The target is a dodecin domain-containing protein from an Actinomycetes bacterium. Its binding site comprises a long beta strand, the loop and strand that follow, and one face of a neighboring helix.

Target sequence: MQYGYDVTGSSADEIAVAAADGARAFAGDTWQVDDVRIVVSAQARTTEGRVLSYLGECTARLSPAPNVDDPTDA

Starting design, a 91-residue minibinder and the initial lead: SKRYKLVIEGEEPGKIKEGLRIILYDEDDPDKKNPLLIFELGKIKVKNVEVSIDGNNLVIDYTYVGELDIDIQVIIELDDELARIIRRYLQ

Structure prediction before any mutation:
């Protein structure tokens, strides 16, 4: 299962932490987080050559958590 | 011409590094105080850093190393002038 979400931050570290937190918050006890990927878009121009803000489009890959109860014997 | 200099710091294959810096200098700037482009990651642990250019996009791929490793791709859209300059140094 894939779960898509956005994060914002003022640094690459903040974006990475926000991405992990977002995936874990959605997963709760139902899912386990297998991996997270982020694509960050920014612009640079000759008159302003630094990256000022980070908006990340995240995708978390999830699988059923091992402790999800299903009364039909597994 | 060698008017510009592209510096990439933190790119070591197969190793975990703290930080990544990509800086484009204008060699006509004697003190290098006014770089044309700065990208910096600060004091975070990264690995598998790759820097490339695709059209007018500067593409920076790396893995953030933490409790959960996170694959990150930063896409910086460059204007035509920056793209022309940087393309000479990435290939």
């Amino acid at each position: 299962m894939q779960y898509g979400y956005d994060v914002t931050g003022s640094s690459a570290d903040e974006i990475a932490v926000a991405a992990a937190d977002g995936a874990r918050a959605f997963a709760g006890d139902t899912w386990q987080v297998d991996d997270v990927r982020i694509v960050v878009s920014a612009q640079a121009r000759t008159t302003e050559g630094r990256v000022l803000s980070y908006l990340g489009e995240c995708t978390a890959r999830l699988s059923p958590a091992p402790n999800v109860d299903d009364p039909t014997d597994a | 011409s060698k008017r510009y200099k592209l510096v990439i710091e933190g790119e070591e294959p197969g190793k975990i590094k703290e930080g990544l810096r990509i800086i484009l200098y204008d060699e006509d700037d004697p003190d290098k105080k006014n770089p044309l482009l700065i990208f910096e990651l600060g004091k975070i642990k990264v690995k598998n850093v790759e820097v490339s250019i695709d059209g007018n996009n500067l593409v920076i791929d790396y893995t953030y190393v933490g409790e959960l490793d996170i694959d990150i791709q930063v896409i910086i859209e460059l204007d035509d002038e920056l793209a022309r300059i940087i393309r000479r140094y990435l290939q």

All structures and binding outcomes here are computed predictions, not measurements. Substitutions are always in the binder.

## Variant 1

With leucine 37 to phenylalanine and valine 74 to threonine, predicted binding holds steady. Phe37 rests against target Ala44, which leucine only grazes. Thr74, similar in shape to valine, keeps the contact with target Val40.

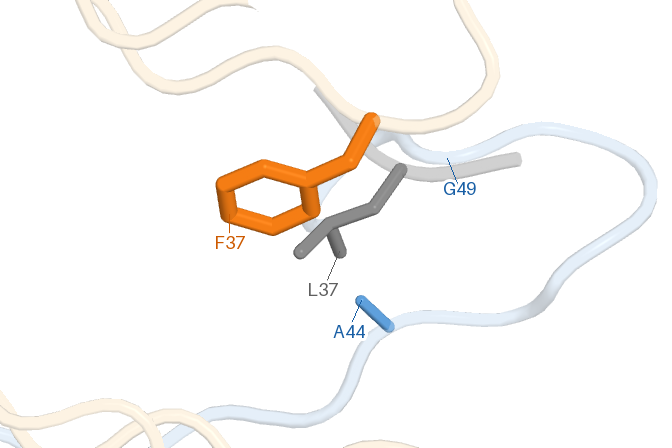
Leucine 37 to phenylalanine near target Ala44 and Gly49, with the old side chain gray, the new one orange and target residues blue. In every panel, a dashed line is a polar contact in that particular model; the text follows the consensus of the predictions, so the two can differ.

## Variant 2

In the model, isoleucine 38 to glutamate, tyrosine 64 to lysine and isoleucine 72 to valine leave binding about the same. Glu38 loses a backbone hydrogen bond to target Gly49, and Val72 scarcely reaches target Ile38. Lys64 trades contact with target Ala16 for a salt bridge to target Asp13, perhaps compensating.

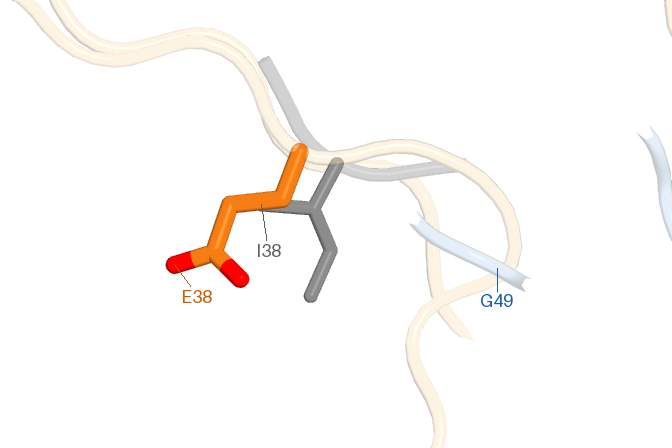
Isoleucine 38 to glutamate near target Gly49.

## Variant 3

The pairing of aspartate 71 to glycine and glutamate 81 to lysine is predicted to match the current lead. Gly71 gives up a salt bridge to target Arg37 but retains its backbone hydrogen bonds, suggesting that the charge is dispensable.

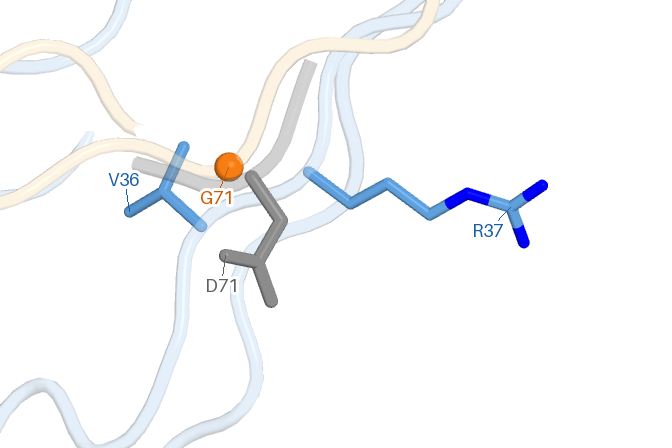
Aspartate 71 to glycine near target Val36 and Arg37.

## Variant 4

With isoleucine 75 to methionine and aspartate 79 to leucine, predicted binding deteriorates sharply. The binder cannot be placed reliably, so its new contacts are unknown. Leucine cannot reproduce Asp79's side-chain hydrogen bonding to target Thr46, a plausible but unproven cause.

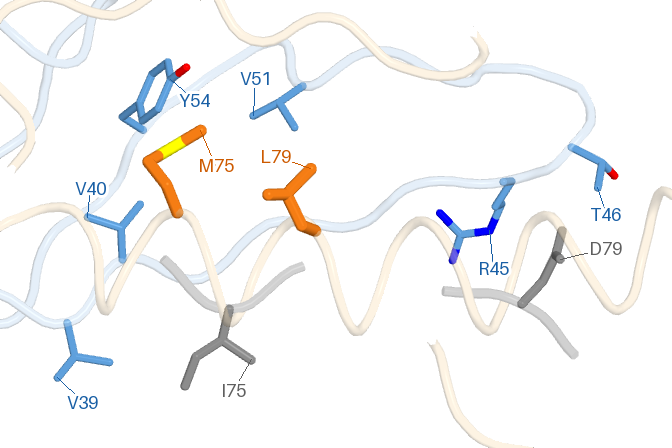
Isoleucine 75 to methionine and aspartate 79 to leucine, overlaid on the earlier pose near target Val39, Val40, Arg45 and Thr46.

## Variant 5

Modeling indicates that isoleucine 72 to threonine and glutamate 77 to asparagine leave binding essentially unaffected. Thr72 loosens contact with target Ile38. Asn77 preserves the backbone pairing and exchanges a hydrogen bond to target Gln43 for bonding to target Arg45.

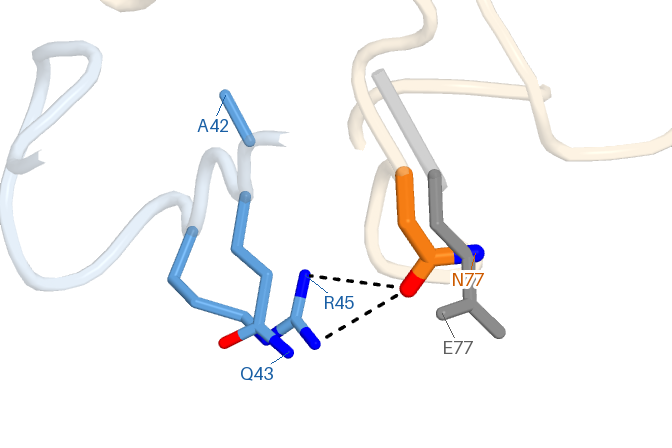
Glutamate 77 to asparagine near target Ala42, Gln43 and Arg45.

## Variant 6

Combining leucine 37 to threonine with leucine 78 to phenylalanine is predicted to underperform the current lead. Both positions lose their light contact with target Ala44. Binder Ile38, Leu68 and Ile76 also lose contacts, suggesting a wider disturbance of the fit.

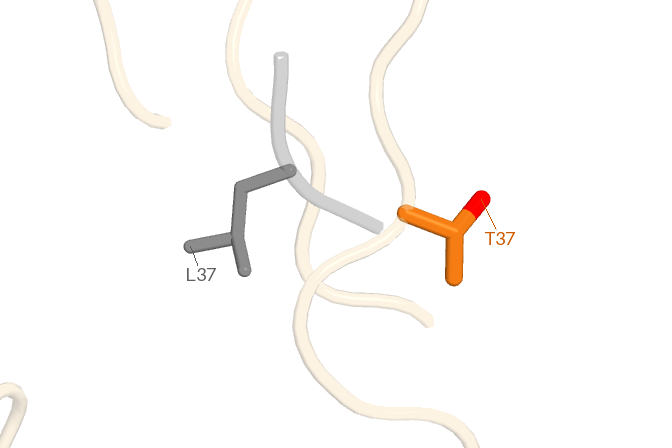
Leucine 37 to threonine, with the old binder overlaid on the new pose and no target residue close enough to draw.

## Variant 7

For isoleucine 72 to tryptophan and glutamate 77 to tryptophan, the prediction is weaker binding. Trp72 reaches Ala12, Ile15 and Ala16 on the target helix, but binder Ile70 loses target Ala20, and Trp77 touches target Gln43 without the former hydrogen bond. Added bulk may displace useful contacts.

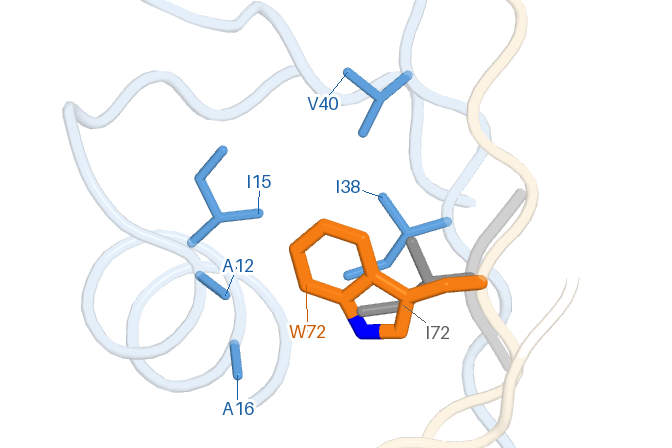
Isoleucine 72 to tryptophan among target Ala12, Ile15, Ala16, Ile38 and Val40.

## Variant 8

According to the model, isoleucine 70 to tryptophan and leucine 82 to isoleucine greatly decrease binding. No dependable complex emerges. Ile70 normally sits between target Ala20, Val36 and Ile38, where tryptophan may not fit, though reshaping Leu82 against the target loop could also contribute.

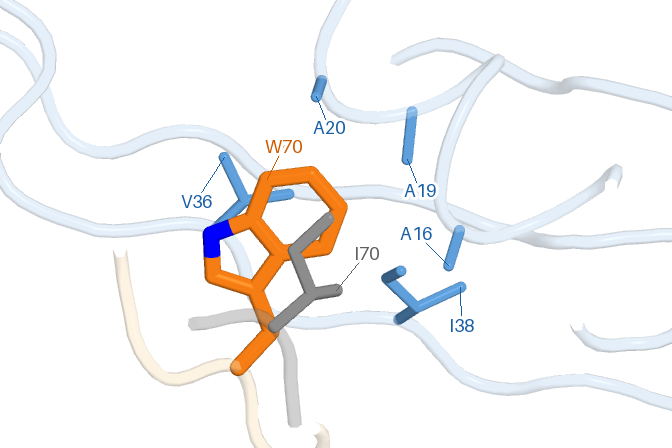
Isoleucine 70 to tryptophan near target Ala16, Ala19, Ala20, Val36 and Ile38.

## Variant 9

The set of isoleucine 70 to valine, isoleucine 76 to valine and aspartate 79 to glycine is predicted to trail the current lead. Each side chain shrinks: Val70 loses target Ile38, Val76 loses target Ala42 and Val51, and Gly79 releases the target loop. Any of these could account for the decline.

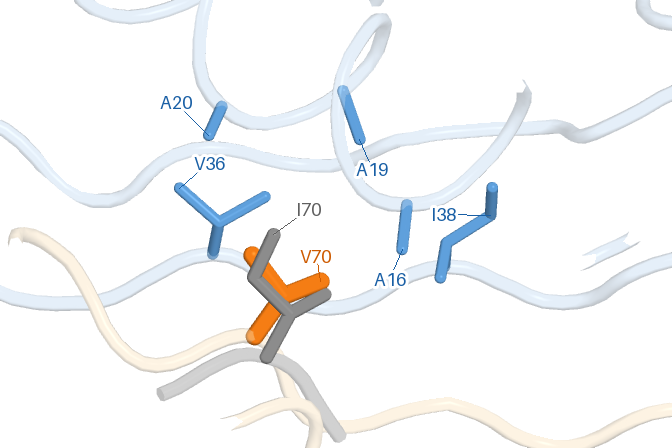
Isoleucine 70 to valine near target Ala16, Ala19, Ala20, Val36 and Ile38.

## Variant 10

With isoleucine 38 to tryptophan, isoleucine 75 to tryptophan and leucine 82 to tryptophan, predicted binding deteriorates. Trp75 loses target Val39, Trp82 loses target Ala44 and Thr46, and hydrogen bonding by binder Glu77 and Asp79 thins out. The large rings apparently fit poorly.

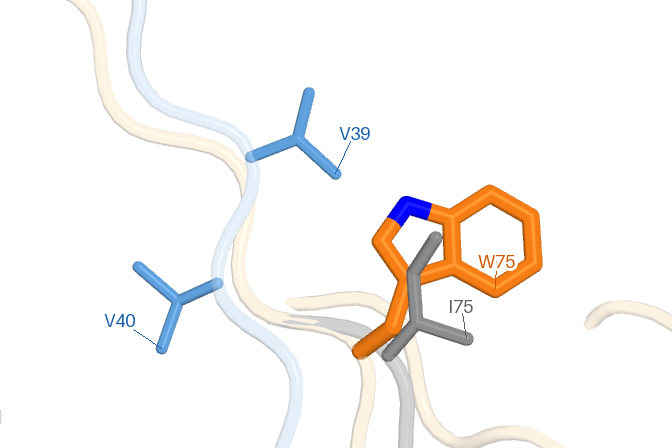
Isoleucine 75 to tryptophan near target Val39 and Val40.

## Variant 11

In the model, isoleucine 44 to methionine and aspartate 71 to glutamine leave binding much as it is. Met44 keeps the binder loop against target Asp13. Gln71 lies along target Arg37 without a salt bridge, again suggesting that the charge is optional.

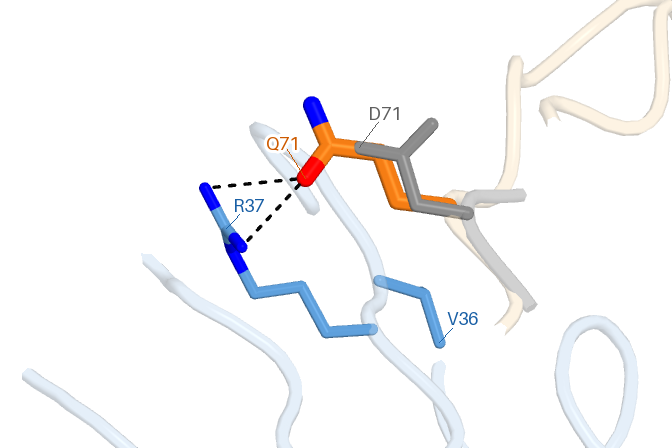
Aspartate 71 to glutamine near target Val36 and Arg37.

## Variant 12

Together, leucine 37 to phenylalanine, valine 74 to threonine and isoleucine 75 to tyrosine are predicted to outperform the current lead, and all carry forward. The first two are neutral in variant 1, so Tyr75 makes the difference in this background. It keeps isoleucine's contact with target Val39 and its backbone pairing, so its own contacts do not explain the gain. A new salt bridge between binder Glu40 and target Arg50 may contribute.

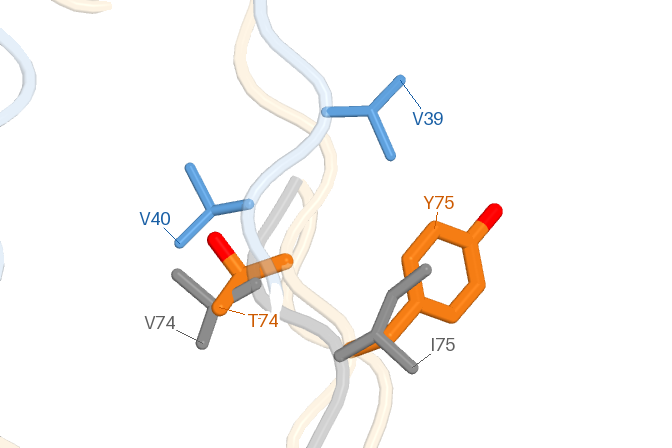
Isoleucine 75 to tyrosine and valine 74 to threonine near target Val39 and Val40.

## Variant 13

With leucine 68 to isoleucine and glutamate 77 to lysine, predicted binding holds steady. Ile68 keeps target Val33 and Asp35 but loses target Val36. Lys77 retains the backbone bonds to target Ala42 and Ala44, which seem more important here than charge.

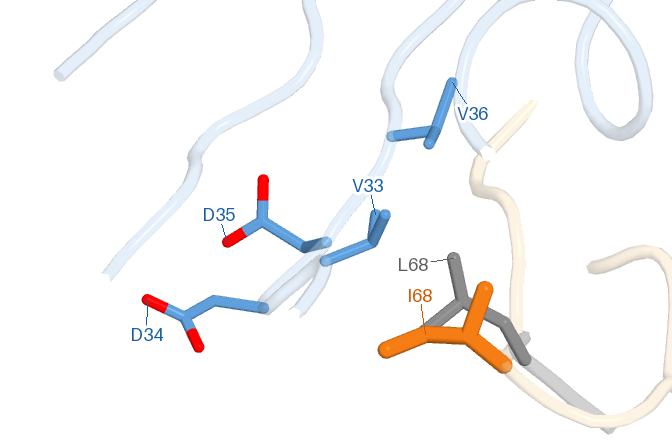
Leucine 68 to isoleucine near target Val33, Asp34, Asp35 and Val36.

## Variant 14

According to the model, aspartate 69 to isoleucine and aspartate 71 to tyrosine increase binding, and both join the current lead. Ile69 extends the strand pairing with a backbone hydrogen bond to target Val36, while Tyr71 adds contact with target Asp35 and Arg37. Strand-favoring residues and less negative charge near the target's aspartates may both help, but neither substitution is tested alone.

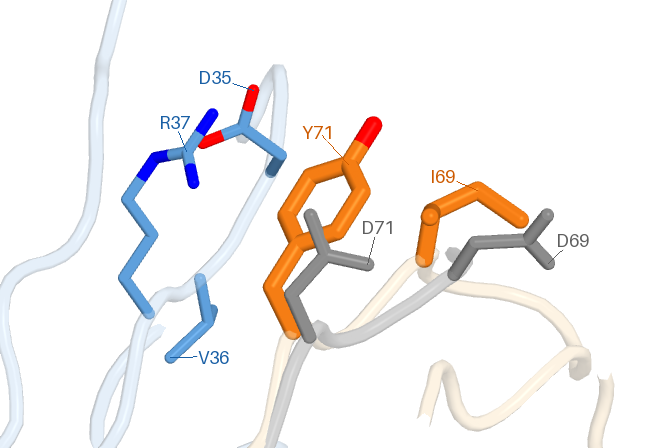
Aspartate 71 to tyrosine and aspartate 69 to isoleucine near target Asp35, Val36 and Arg37.

## Variant 15

The combination of glutamate 40 to aspartate, glycine 42 to alanine and glutamine 73 to tryptophan is predicted to match the current lead. The shorter Asp40 loses the salt bridge to target Arg50. Possibly offsetting this, Trp73 meets target Arg37, and the backbone of binder Lys43 joins that of Ala42 in bonding to target Asp13.

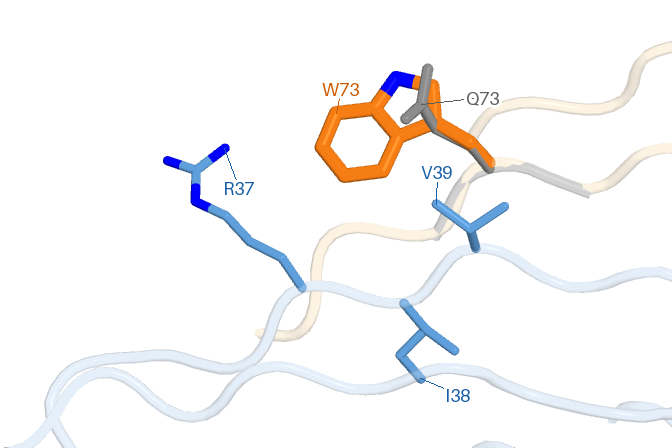
Glutamine 73 to tryptophan near target Arg37, Ile38 and Val39.

## Variant 16

For phenylalanine 39 to threonine, leucine 41 to methionine and glutamate 81 to valine, predicted binding weakens. Thr39 replaces aromatic packing against target Ala12 and Tyr54 with a hydrogen bond to that tyrosine, possibly a poor exchange. Met41 keeps target Ala12, but Val81 retreats from target Thr46 and binder Glu40 loses its salt bridge.

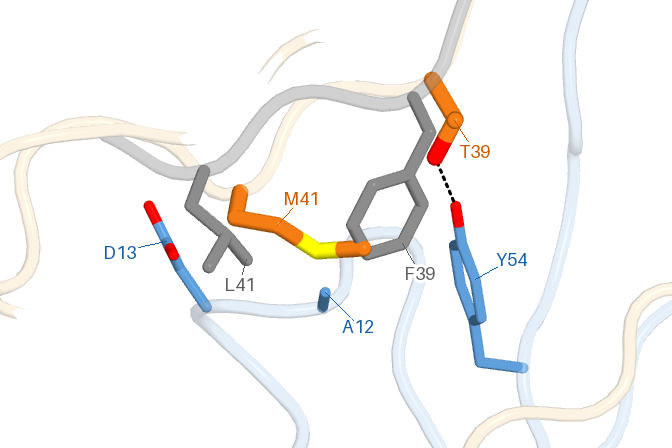
Phenylalanine 39 to threonine and leucine 41 to methionine near target Ala12, Asp13 and Tyr54.

## Variant 17

Modeling indicates that valine 7 to leucine and tyrosine 64 to leucine strengthen binding, and both carry forward. Direct contacts explain little: position 7 stays off the interface, and Leu64 only brushes target Ala16. Binder Leu41 gains target Asp13, and binder Leu68 gains target Asp35 and Val36, so internal repacking may improve the fit.

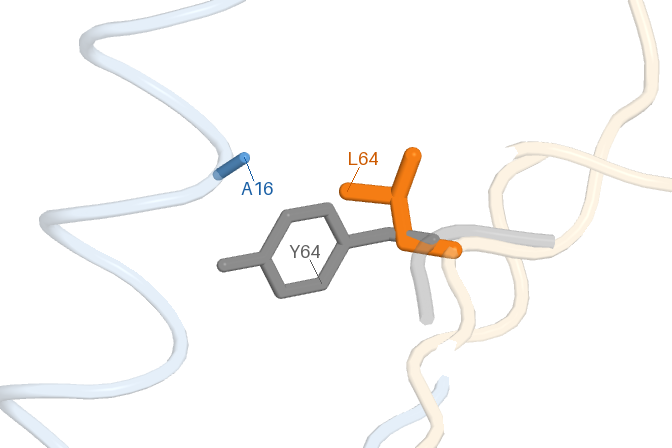
Tyrosine 64 to leucine near target Ala16.

## Variant 18

The pairing of leucine 68 to phenylalanine and leucine 78 to lysine is predicted to fall far behind the current lead. Phe68 loses target Asp35, and Lys78 puts a positive charge beside target Arg45. Repulsion could explain why binder Phe37 and Ile38 also lose contacts around the target loop, although the substitutions cannot be separated.

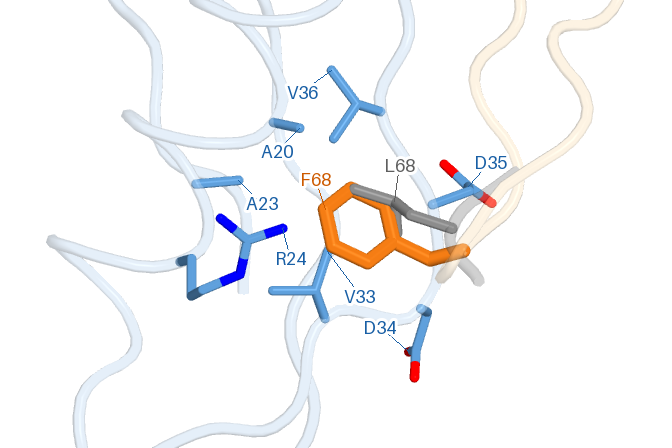
Leucine 68 to phenylalanine near target Ala20, Arg24, Val33, Asp35 and Val36.

## Variant 19

With glutamate 40 to aspartate, tyrosine 71 to isoleucine and tyrosine 75 to phenylalanine, predicted binding deteriorates. Asp40 loses target Arg50, Ile71 loses target Asp35, and Phe75 keeps target Val39. Because variant 15 tolerates Asp40, the tyrosine replacements are plausible causes, though the binder here also loses some of its contacts with target Asp13.

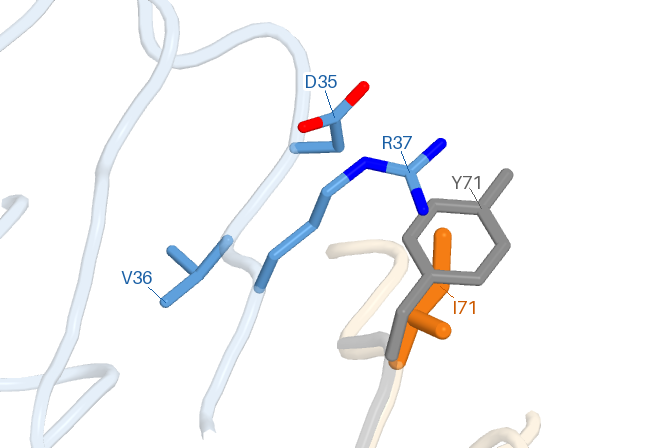
Tyrosine 71 to isoleucine near target Asp35, Val36 and Arg37.

## What the target wants

The best design is variant 17, predicted to bind far better than the start. It carries Leu7, Phe37, Leu64, Ile69, Tyr71, Thr74 and Tyr75.

Final sequence: SKRYKLLIEGEEPGKIKEGLRIILYDEDDPDKKNPLFIFELGKIKVKNVEVSIDGNNLVIDYTLVGELIIYIQTYIELDDELARIIRRYLQ

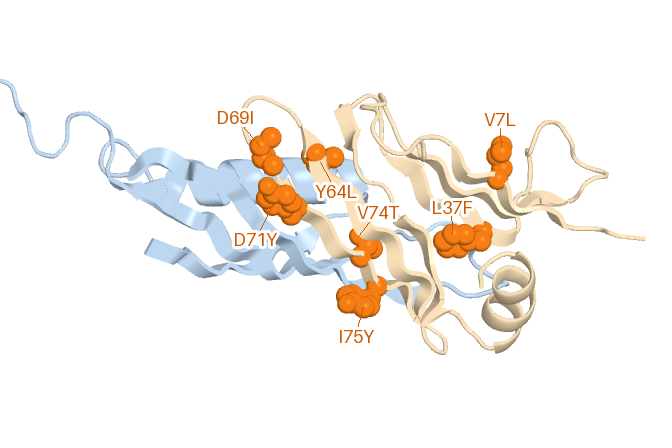
The final complex, with the target pale blue, the binder pale orange and side chains that differ from the start as orange spheres.

The predictions favor backbone pairing of binder residues 69 to 79 with target Val36 through Ala44. Along this stretch they favor medium-sized aliphatic side chains at binder positions 68, 70 and 76, a strand-forming isoleucine at 69, and tyrosines at 71 and 75. Positions 73, 74 and 77 appear more tolerant.

At the target loop, they favor a hydrogen-bonding aspartate at binder position 79 and a leucine at 82. Binder Phe39 and Leu41 supply hydrophobic cover around target Ala12 and Tyr54.

Most of these preferences are inferred from combined substitutions. With that caution, the predictions argue against tryptophan at binder positions 70, 72, 75 and 82, trimming Ile70 and Ile76, replacing Asp79, small polar residues at 37 and 39, and a positive charge at 78 beside target Arg45.